Sequence changes in a nanobody modelled against acyl carrier protein

The target was an acyl carrier protein from Microbacteriaceae: MADRAQFLSFLEEILEAPGGSVAFESDLEELGWDSLSDLGFIAGVDERFGKTVDPERLAESETPNDLYTLVFG

The starting binder was this nanobody, numbered sequentially along its chain: QVQLQESGGGLVQAGGSLRLSCAASGRTARIHAMGWFRQAPGKEREFVAAIRIITGSTNYADSVKGRFTISRDNAKNTVYLQMNSLKPEDTAVYYCAADLTVSPDLVFKYWGQGTQVTVSS

Predicted complex (target, then binder):
Amino acid sequence: MADRAQFLSFLEEILEAPGGSVAFESDLEELGWDSLSDLGFIAGVDERFGKTVDPERLAESETPNDLYTLVFG
Amino acid sequence: QVQLQESGGGLVQAGGSLRLSCAASGRTARIHAMGWFRQAPGKEREFVAAIRIITGSTNYADSVKGRFTISRDNAKNTVYLQMNSLKPEDTAVYYCAADLTVSPDLVFKYWGQGTQVTVSS
Repeated sequence: MADRAQFLSFLEEILEAPGGSVAFESDLEELGWDSLSDLGFIAGVDERFGKTVDPERLAESETPNDLYTLVFG
Repeated sequence: QVQLQESGGGLVQAGGSLRLSCAASGRTARIHAMGWFRQAPGKEREFVAAIRIITGSTNYADSVKGRFTISRDNAKNTVYLQMNSLKPEDTAVYYCAADLTVSPDLVFKYWGQGTQVTVSS
């Protein structure tokens, strides 16, 4: 189970964004999340959390909260 | 929220060439693949070609291999279908499609309106 802060830090690494710049309510599109980010997310979730991401649910995600719920919800 | 607009269709003599274009707009940053399908009157829609955006990997239906080439413009959300050595059996409405999922199997959920290609003998 991942700490919420740890999860946001992971997303910041994917985006190459400053610490504290990503919140659970943020808009992934405004953060610059793209198809390469999707690939990095799937690979990183498998590597760090040992979980498999459903690609169709990932495609529907709009916020970091959606991403967290997709993995841990 | 991806919109797809095809262009370049028309009437051409057998043996001729056409180049179709498909422009994507809206939330295009997460498109993972784009492709072309076609449907002749009274037939089921069939796969023609696809390109995966990140890798550039391409796939073709056996019926068009060596004659058709799918490509993309890296600076634009546009894919092309270069159709050479056209035959009357290539006559169909050609549809552009987009896949926004990261999956080994392509899942095309977004579609354009289609552009008519007519190949006369």

Every structure here was computed, and every outcome reflects how a predicted interface was rated, with nothing measured in an experiment.

The first design combined R30K in the binder's CDR1 loop with K109V in CDR3, and it ranked far lower than the starting sequence. Arg30 had rested against the target's Trp33 and Asp34, formed a salt bridge with Asp38, and hydrogen bonded to Ser61 and to the backbones of Leu58 and Ser61. Lys109 had formed a salt bridge with the target's Glu56. With both replaced, the nanobody could not be placed reliably. Lysine keeps arginine's charge but lacks its broad, hydrogen-bonding guanidinium group, and valine cannot pair with an acid, so either mutation could have contributed. The starting sequence remained the parent.

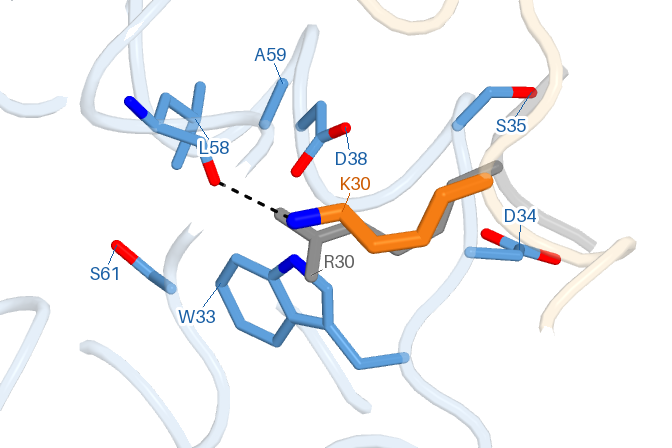
R30K, with the old side chain in gray, the new one in orange, and target residues including Trp33, Asp38 and Ser61 in blue. Here and below, any dashes link polar atoms that lie close in one sampled model; the discussion ignores those that don't recur across predictions.

With T101V, in CDR3, the modelled interface improved. The binder's Thr101 had lain against Pro55 and Glu56 in a target helix, and Val101 touched the same residues. Valine is nearly the same shape as threonine but has a methyl in place of the hydroxyl, which probably suited the nonpolar proline ring and the carbon stem of the glutamate better. This design became the parent sequence.

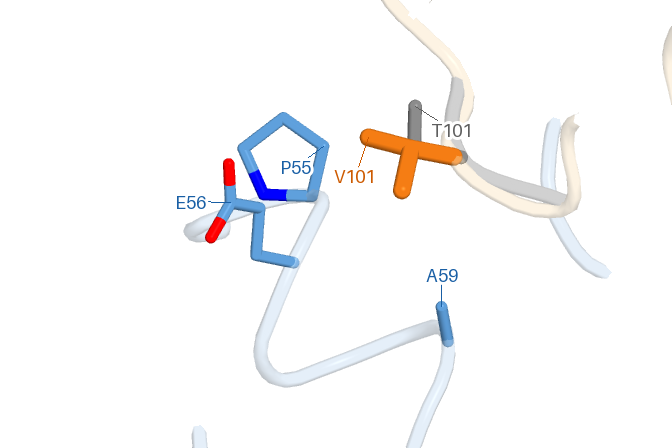
T101V beside the target's Pro55, Glu56 and Ala59.

Next came I31Q in CDR1 together with V101Q, and the modelled interface deteriorated. The binder's Ile31 had only grazed the target's Ser35, whereas the Gln31 design had a backbone hydrogen bond there. Gln101 still lay against Pro55 and Glu56. A long, polar side chain may fit that patch less well than valine, although the loss of Ile31 could also have been responsible. Neither mutation was kept.

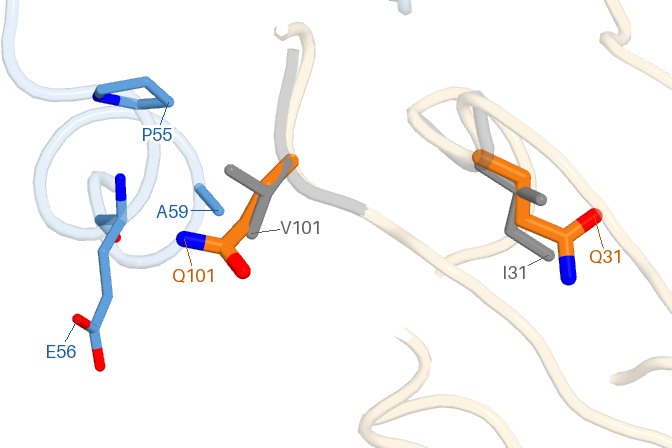
V101Q and I31Q, with the target's Pro55, Glu56 and Ala59.

A design carrying R52L in CDR2 and D99T in CDR3 ranked higher. Neither binder position made a consistent contact with the target before or after, so the contacts did not explain the gain. Replacing these charged side chains may have helped the loops settle, but their separate effects were unknown. Both mutations joined Val101 in the parent sequence.

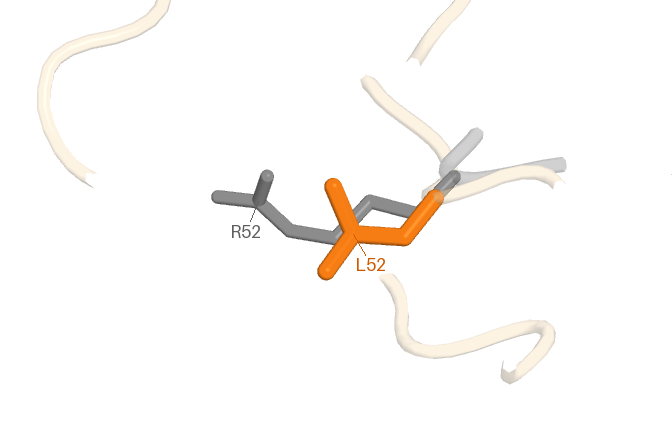
R52L, with no target residue near enough to be drawn.

R30S on its own made the modelled interface deteriorate sharply. The prediction no longer settled on a dependable arrangement of the two proteins. Serine is short and neutral, so it could neither replace the binder's salt bridge to Asp38 nor be expected to reach the target's Leu58 and Ser61. With nothing else changed, this was direct evidence that the model depended on Arg30, and the parent sequence retained it.

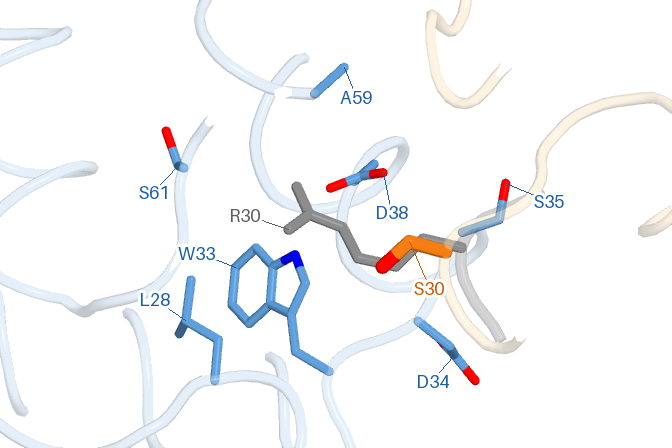
R30S among the target's Trp33, Asp34, Asp38 and Ser61.

Pairing R27H with R30N, both in CDR1, gave a design that ranked far lower and was set aside. Its position on the target was uncertain. In the parent sequence, Arg27 had leaned on the target's Glu29 and formed a salt bridge with it. Histidine is shorter and mostly uncharged at neutral pH, while asparagine can hydrogen bond but lacks the reach and charge of Arg30. The loop thus gave up its positive partners for both Glu29 and Asp38, and the cost of R27H alone could not be judged.

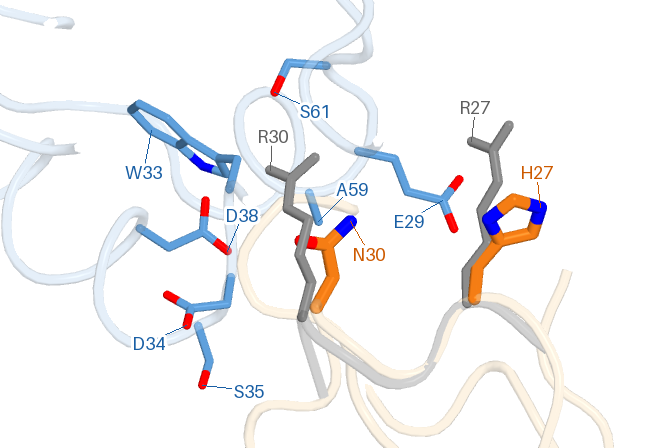
R30N and R27H laid onto the earlier design's pose, near the target's Glu29, Trp33, Asp38 and Ser61.

The single mutation R30P also ranked far below the parent sequence. No trustworthy docking geometry emerged. Proline has no side-chain charge or hydrogen bond donor to offer the target's Asp38 and Ser61, and it restricts the backbone as well. Since serine had caused a similar drop, the missing arginine seemed explanation enough, and the mutation was dropped.

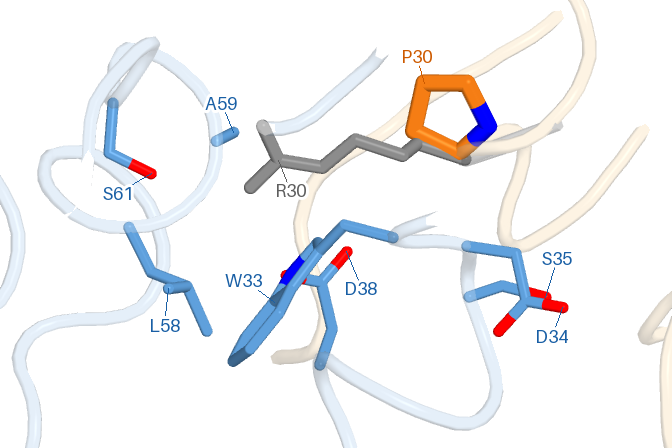
R30P superimposed on the earlier design's pose, with the target's Trp33, Asp38, Leu58 and Ser61.

When R30I was combined with S103R in CDR3, the modelled interface deteriorated greatly. The way the proteins met was again left in doubt. Isoleucine could in principle lie against the target's Trp33, but it cannot supply the polar bonds of Arg30. The binder's Ser103 had only brushed Pro55, and an arginine on this other loop did not make up for the one removed. Whether it did harm of its own was unclear, and neither change went forward.

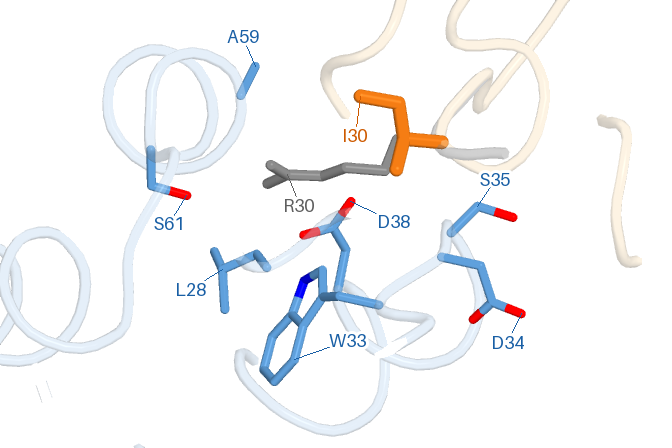
R30I placed on the earlier design's pose, near the target's Trp33, Asp34, Asp38 and Ser61.

The design with L52Y and T99N ranked lower. As before, neither of these binder positions had a lasting contact with the target. The binder's His32 came to rest against the target's Ser35, but that extra contact brought no overall gain. A bulkier ring at 52 or an amide at 99 may have disturbed the loops, though the contacts offered no clear cause. Leu52 and Thr99 stayed.

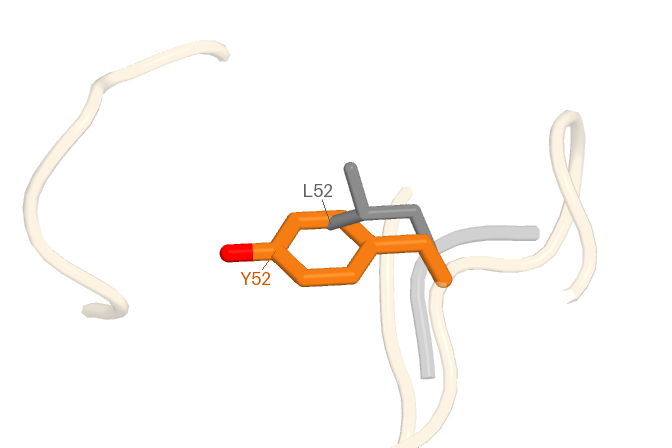
L52Y, with no target residue close enough to appear.

A29G and I31Q, on either side of the binder's Arg30, together produced a large deterioration in the modelled interface. Ala29 had sat against the target's Asp34 and shared a backbone-to-backbone hydrogen bond with Ser35. Gly29 kept that bond but lost the Asp34 contact, and Gln31, like isoleucine, only skimmed Ser35. Removing the alanine methyl may have both reduced packing and loosened CDR1. However, I31Q had already appeared in a lower-ranking design, so glycine could not take all the blame. Both were discarded.

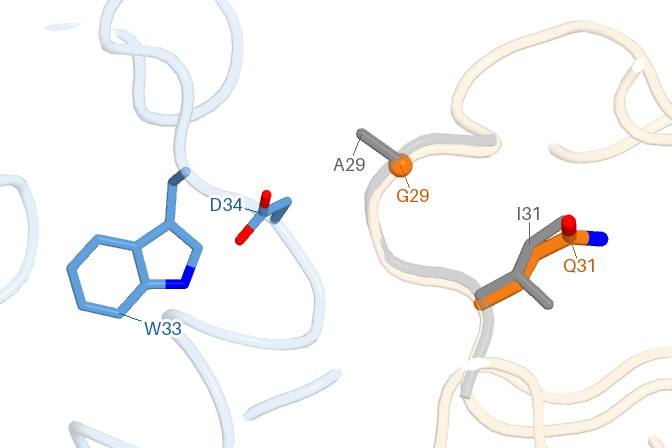
A29G and I31Q, shown with the target's Trp33 and Asp34.

R30A sent the ranking far down. The nanobody had no well-defined placement once this side chain was cut back to a methyl group. Alanine adds no bulk and is tolerated by most backbones, so a clash was an unlikely cause. The simplest reading was that the arginine's interactions with the target's Trp33, Asp38, Leu58 and Ser61 had anchored the complex. The parent sequence was unchanged.

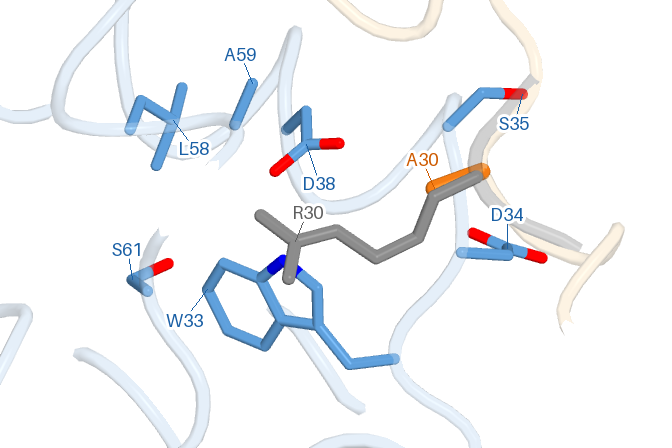
R30A overlaid on the earlier design's pose, with the target's Trp33, Asp38, Leu58 and Ser61.

Introducing A29V and S103I made the modelled interface deteriorate. Val29 preserved the contact with the target's Asp34 and the backbone bond to Ser35, and Ile103 sat more fully against Pro55 than serine had. Elsewhere, the binder's Arg30 gained packing against Asp38, while Arg27 lost its packing against Glu29. The larger side chains may have shifted the loops slightly, but these mixed changes did not identify which was at fault. Neither was carried forward.

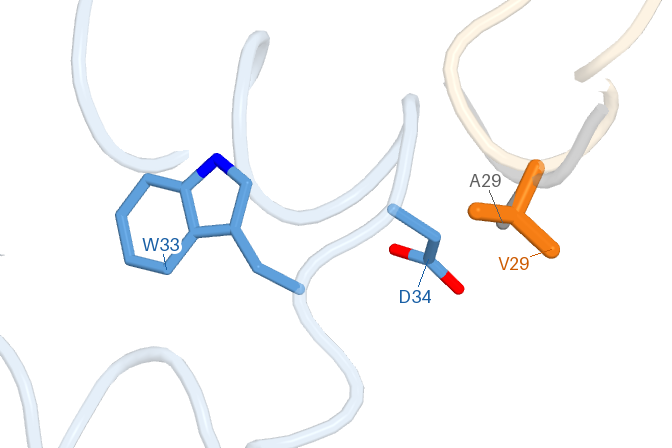
A29V next to the target's Trp33 and Asp34.

I31G alone ranked far lower than the parent sequence. Although the binder's Ile31 had made only glancing contact with the target's Ser35, removing its side chain left the docking unresolved. So small a contact could hardly account for this. More plausibly, isoleucine helped shape the loop that presents the neighboring Arg30, and flexible glycine could not do the same job. Ile31 was retained.

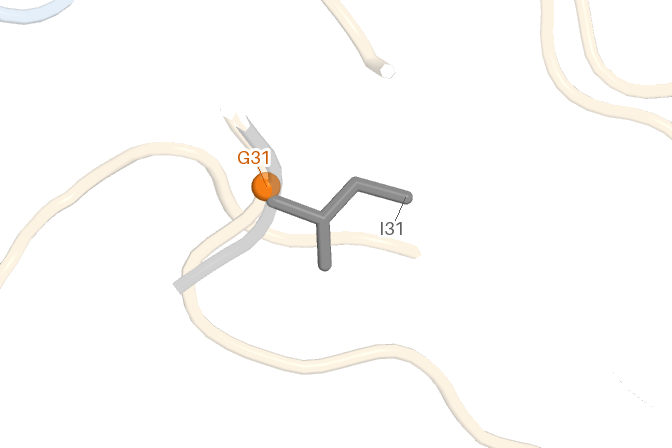
I31G, with no target residue within drawing range.

With I31P, the modelled interface deteriorated steeply as well. Pro31 still grazed the target's Ser35, but the binder's Arg27 lost its salt bridge with Glu29, and Arg30 lost a hydrogen bond to Ser61. These effects at other CDR1 positions supported the idea that residue 31 sets the loop's geometry. Both a more flexible and a more constrained residue had now fared badly, suggesting that the particular shape supported by isoleucine mattered. It stayed in the parent sequence.

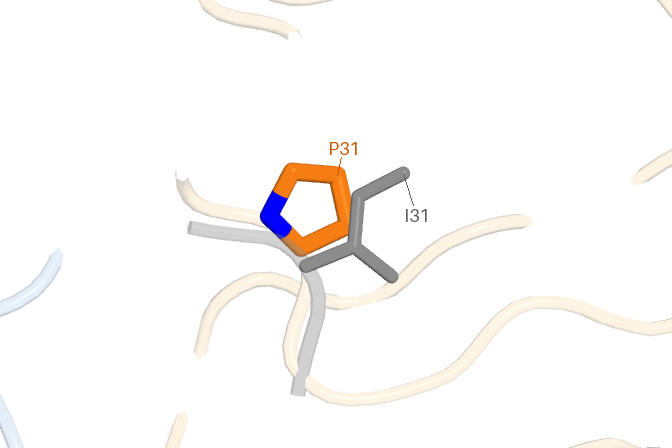
I31P, without any target residue near enough to show.

A design joining R30Q with V102P in CDR3 ranked far lower and was not kept. The model could not locate the nanobody on the target with any certainty. Glutamine is fairly long and can donate hydrogen bonds, but it has no charge to pair with the target's Asp38. The binder's Val102 had made a hydrophobic contact with Ile42, which proline might have disrupted by bending CDR3. Because every earlier design lacking Arg30 had dropped similarly, this revealed little about position 102.

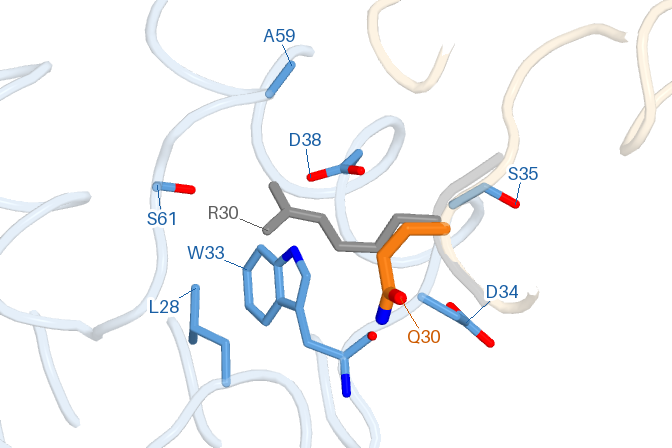
R30Q set onto the earlier design's pose, near the target's Trp33, Asp34, Asp38 and Ser61.

T55G in CDR2 and S103T in CDR3 together improved the modelled interface. Binder position 55 had no persistent target contact as either threonine or glycine. Thr103 rested against the target's Pro55, which serine had only brushed, while Arg27 lost its packing against Glu29 but kept the salt bridge. Threonine's extra methyl may have helped, although Ile103 had made the same contact in a design that ranked lower. Glycine might instead have eased the CDR2 turn, so neither mutation could be credited alone. Both were kept.

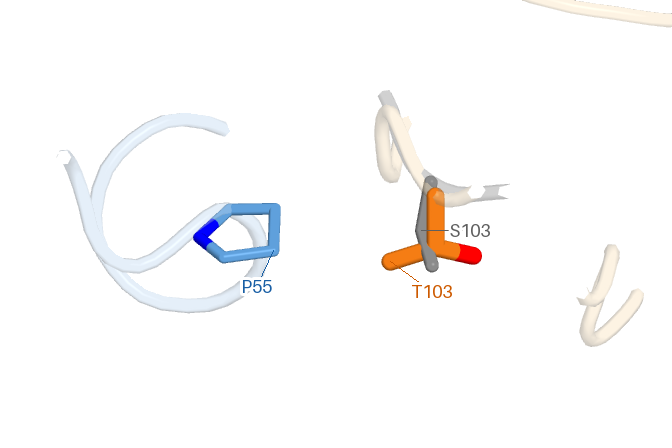
S103T beside the target's Pro55.

That design was the best overall. It carried R52L, T55G, D99T, T101V and S103T, ranked far higher than the starting nanobody, and had a confidently predicted interface.

Its sequence was: QVQLQESGGGLVQAGGSLRLSCAASGRTARIHAMGWFRQAPGKEREFVAAILIIGGSTNYADSVKGRFTISRDNAKNTVYLQMNSLKPEDTAVYYCAATLVVTPDLVFKYWGQGTQVTVSS

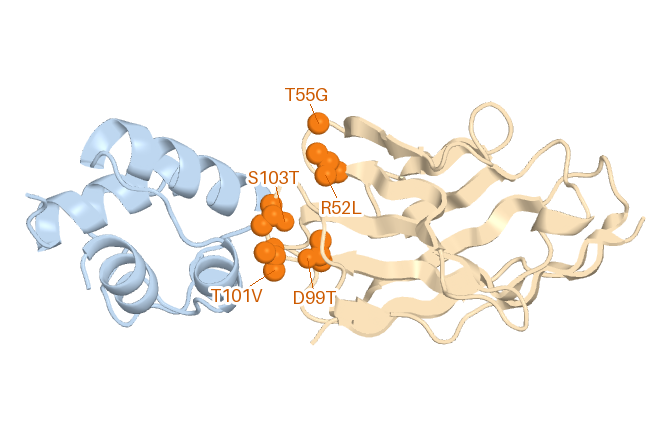
The whole final complex, with the target in pale blue, the binder in pale orange, and side chains that differ from the start as orange spheres.

For this target, the predictions favored above all an arginine at binder position 30, where length, charge and hydrogen bonding let it engage Trp33, Asp34, Asp38, Leu58 and Ser61. Around it, they favored small Ala29 against the target's Asp34 and Ser35, and Ile31, apparently as a support for the loop. The binder's Arg27 and Lys109 supplied positive partners for Glu29 and Glu56, though neither was tested alone.

The rest of the modelled interface relied on compact, largely nonpolar binder side chains: Ile54 against the target's Ser35, Leu36 and Leu39, Val102 against Ile42, Val101 against Pro55 and Glu56, and Thr103 against Pro55. Of the gains, only valine at 101 was isolated, while Leu52, Gly55 and Thr99 belonged to improving pairs without consistently touching the target. The predictions argued most strongly against replacing Arg30 or putting glycine or proline at 31, and more tentatively against moving away from alanine at 29 or placing a long polar residue at 101.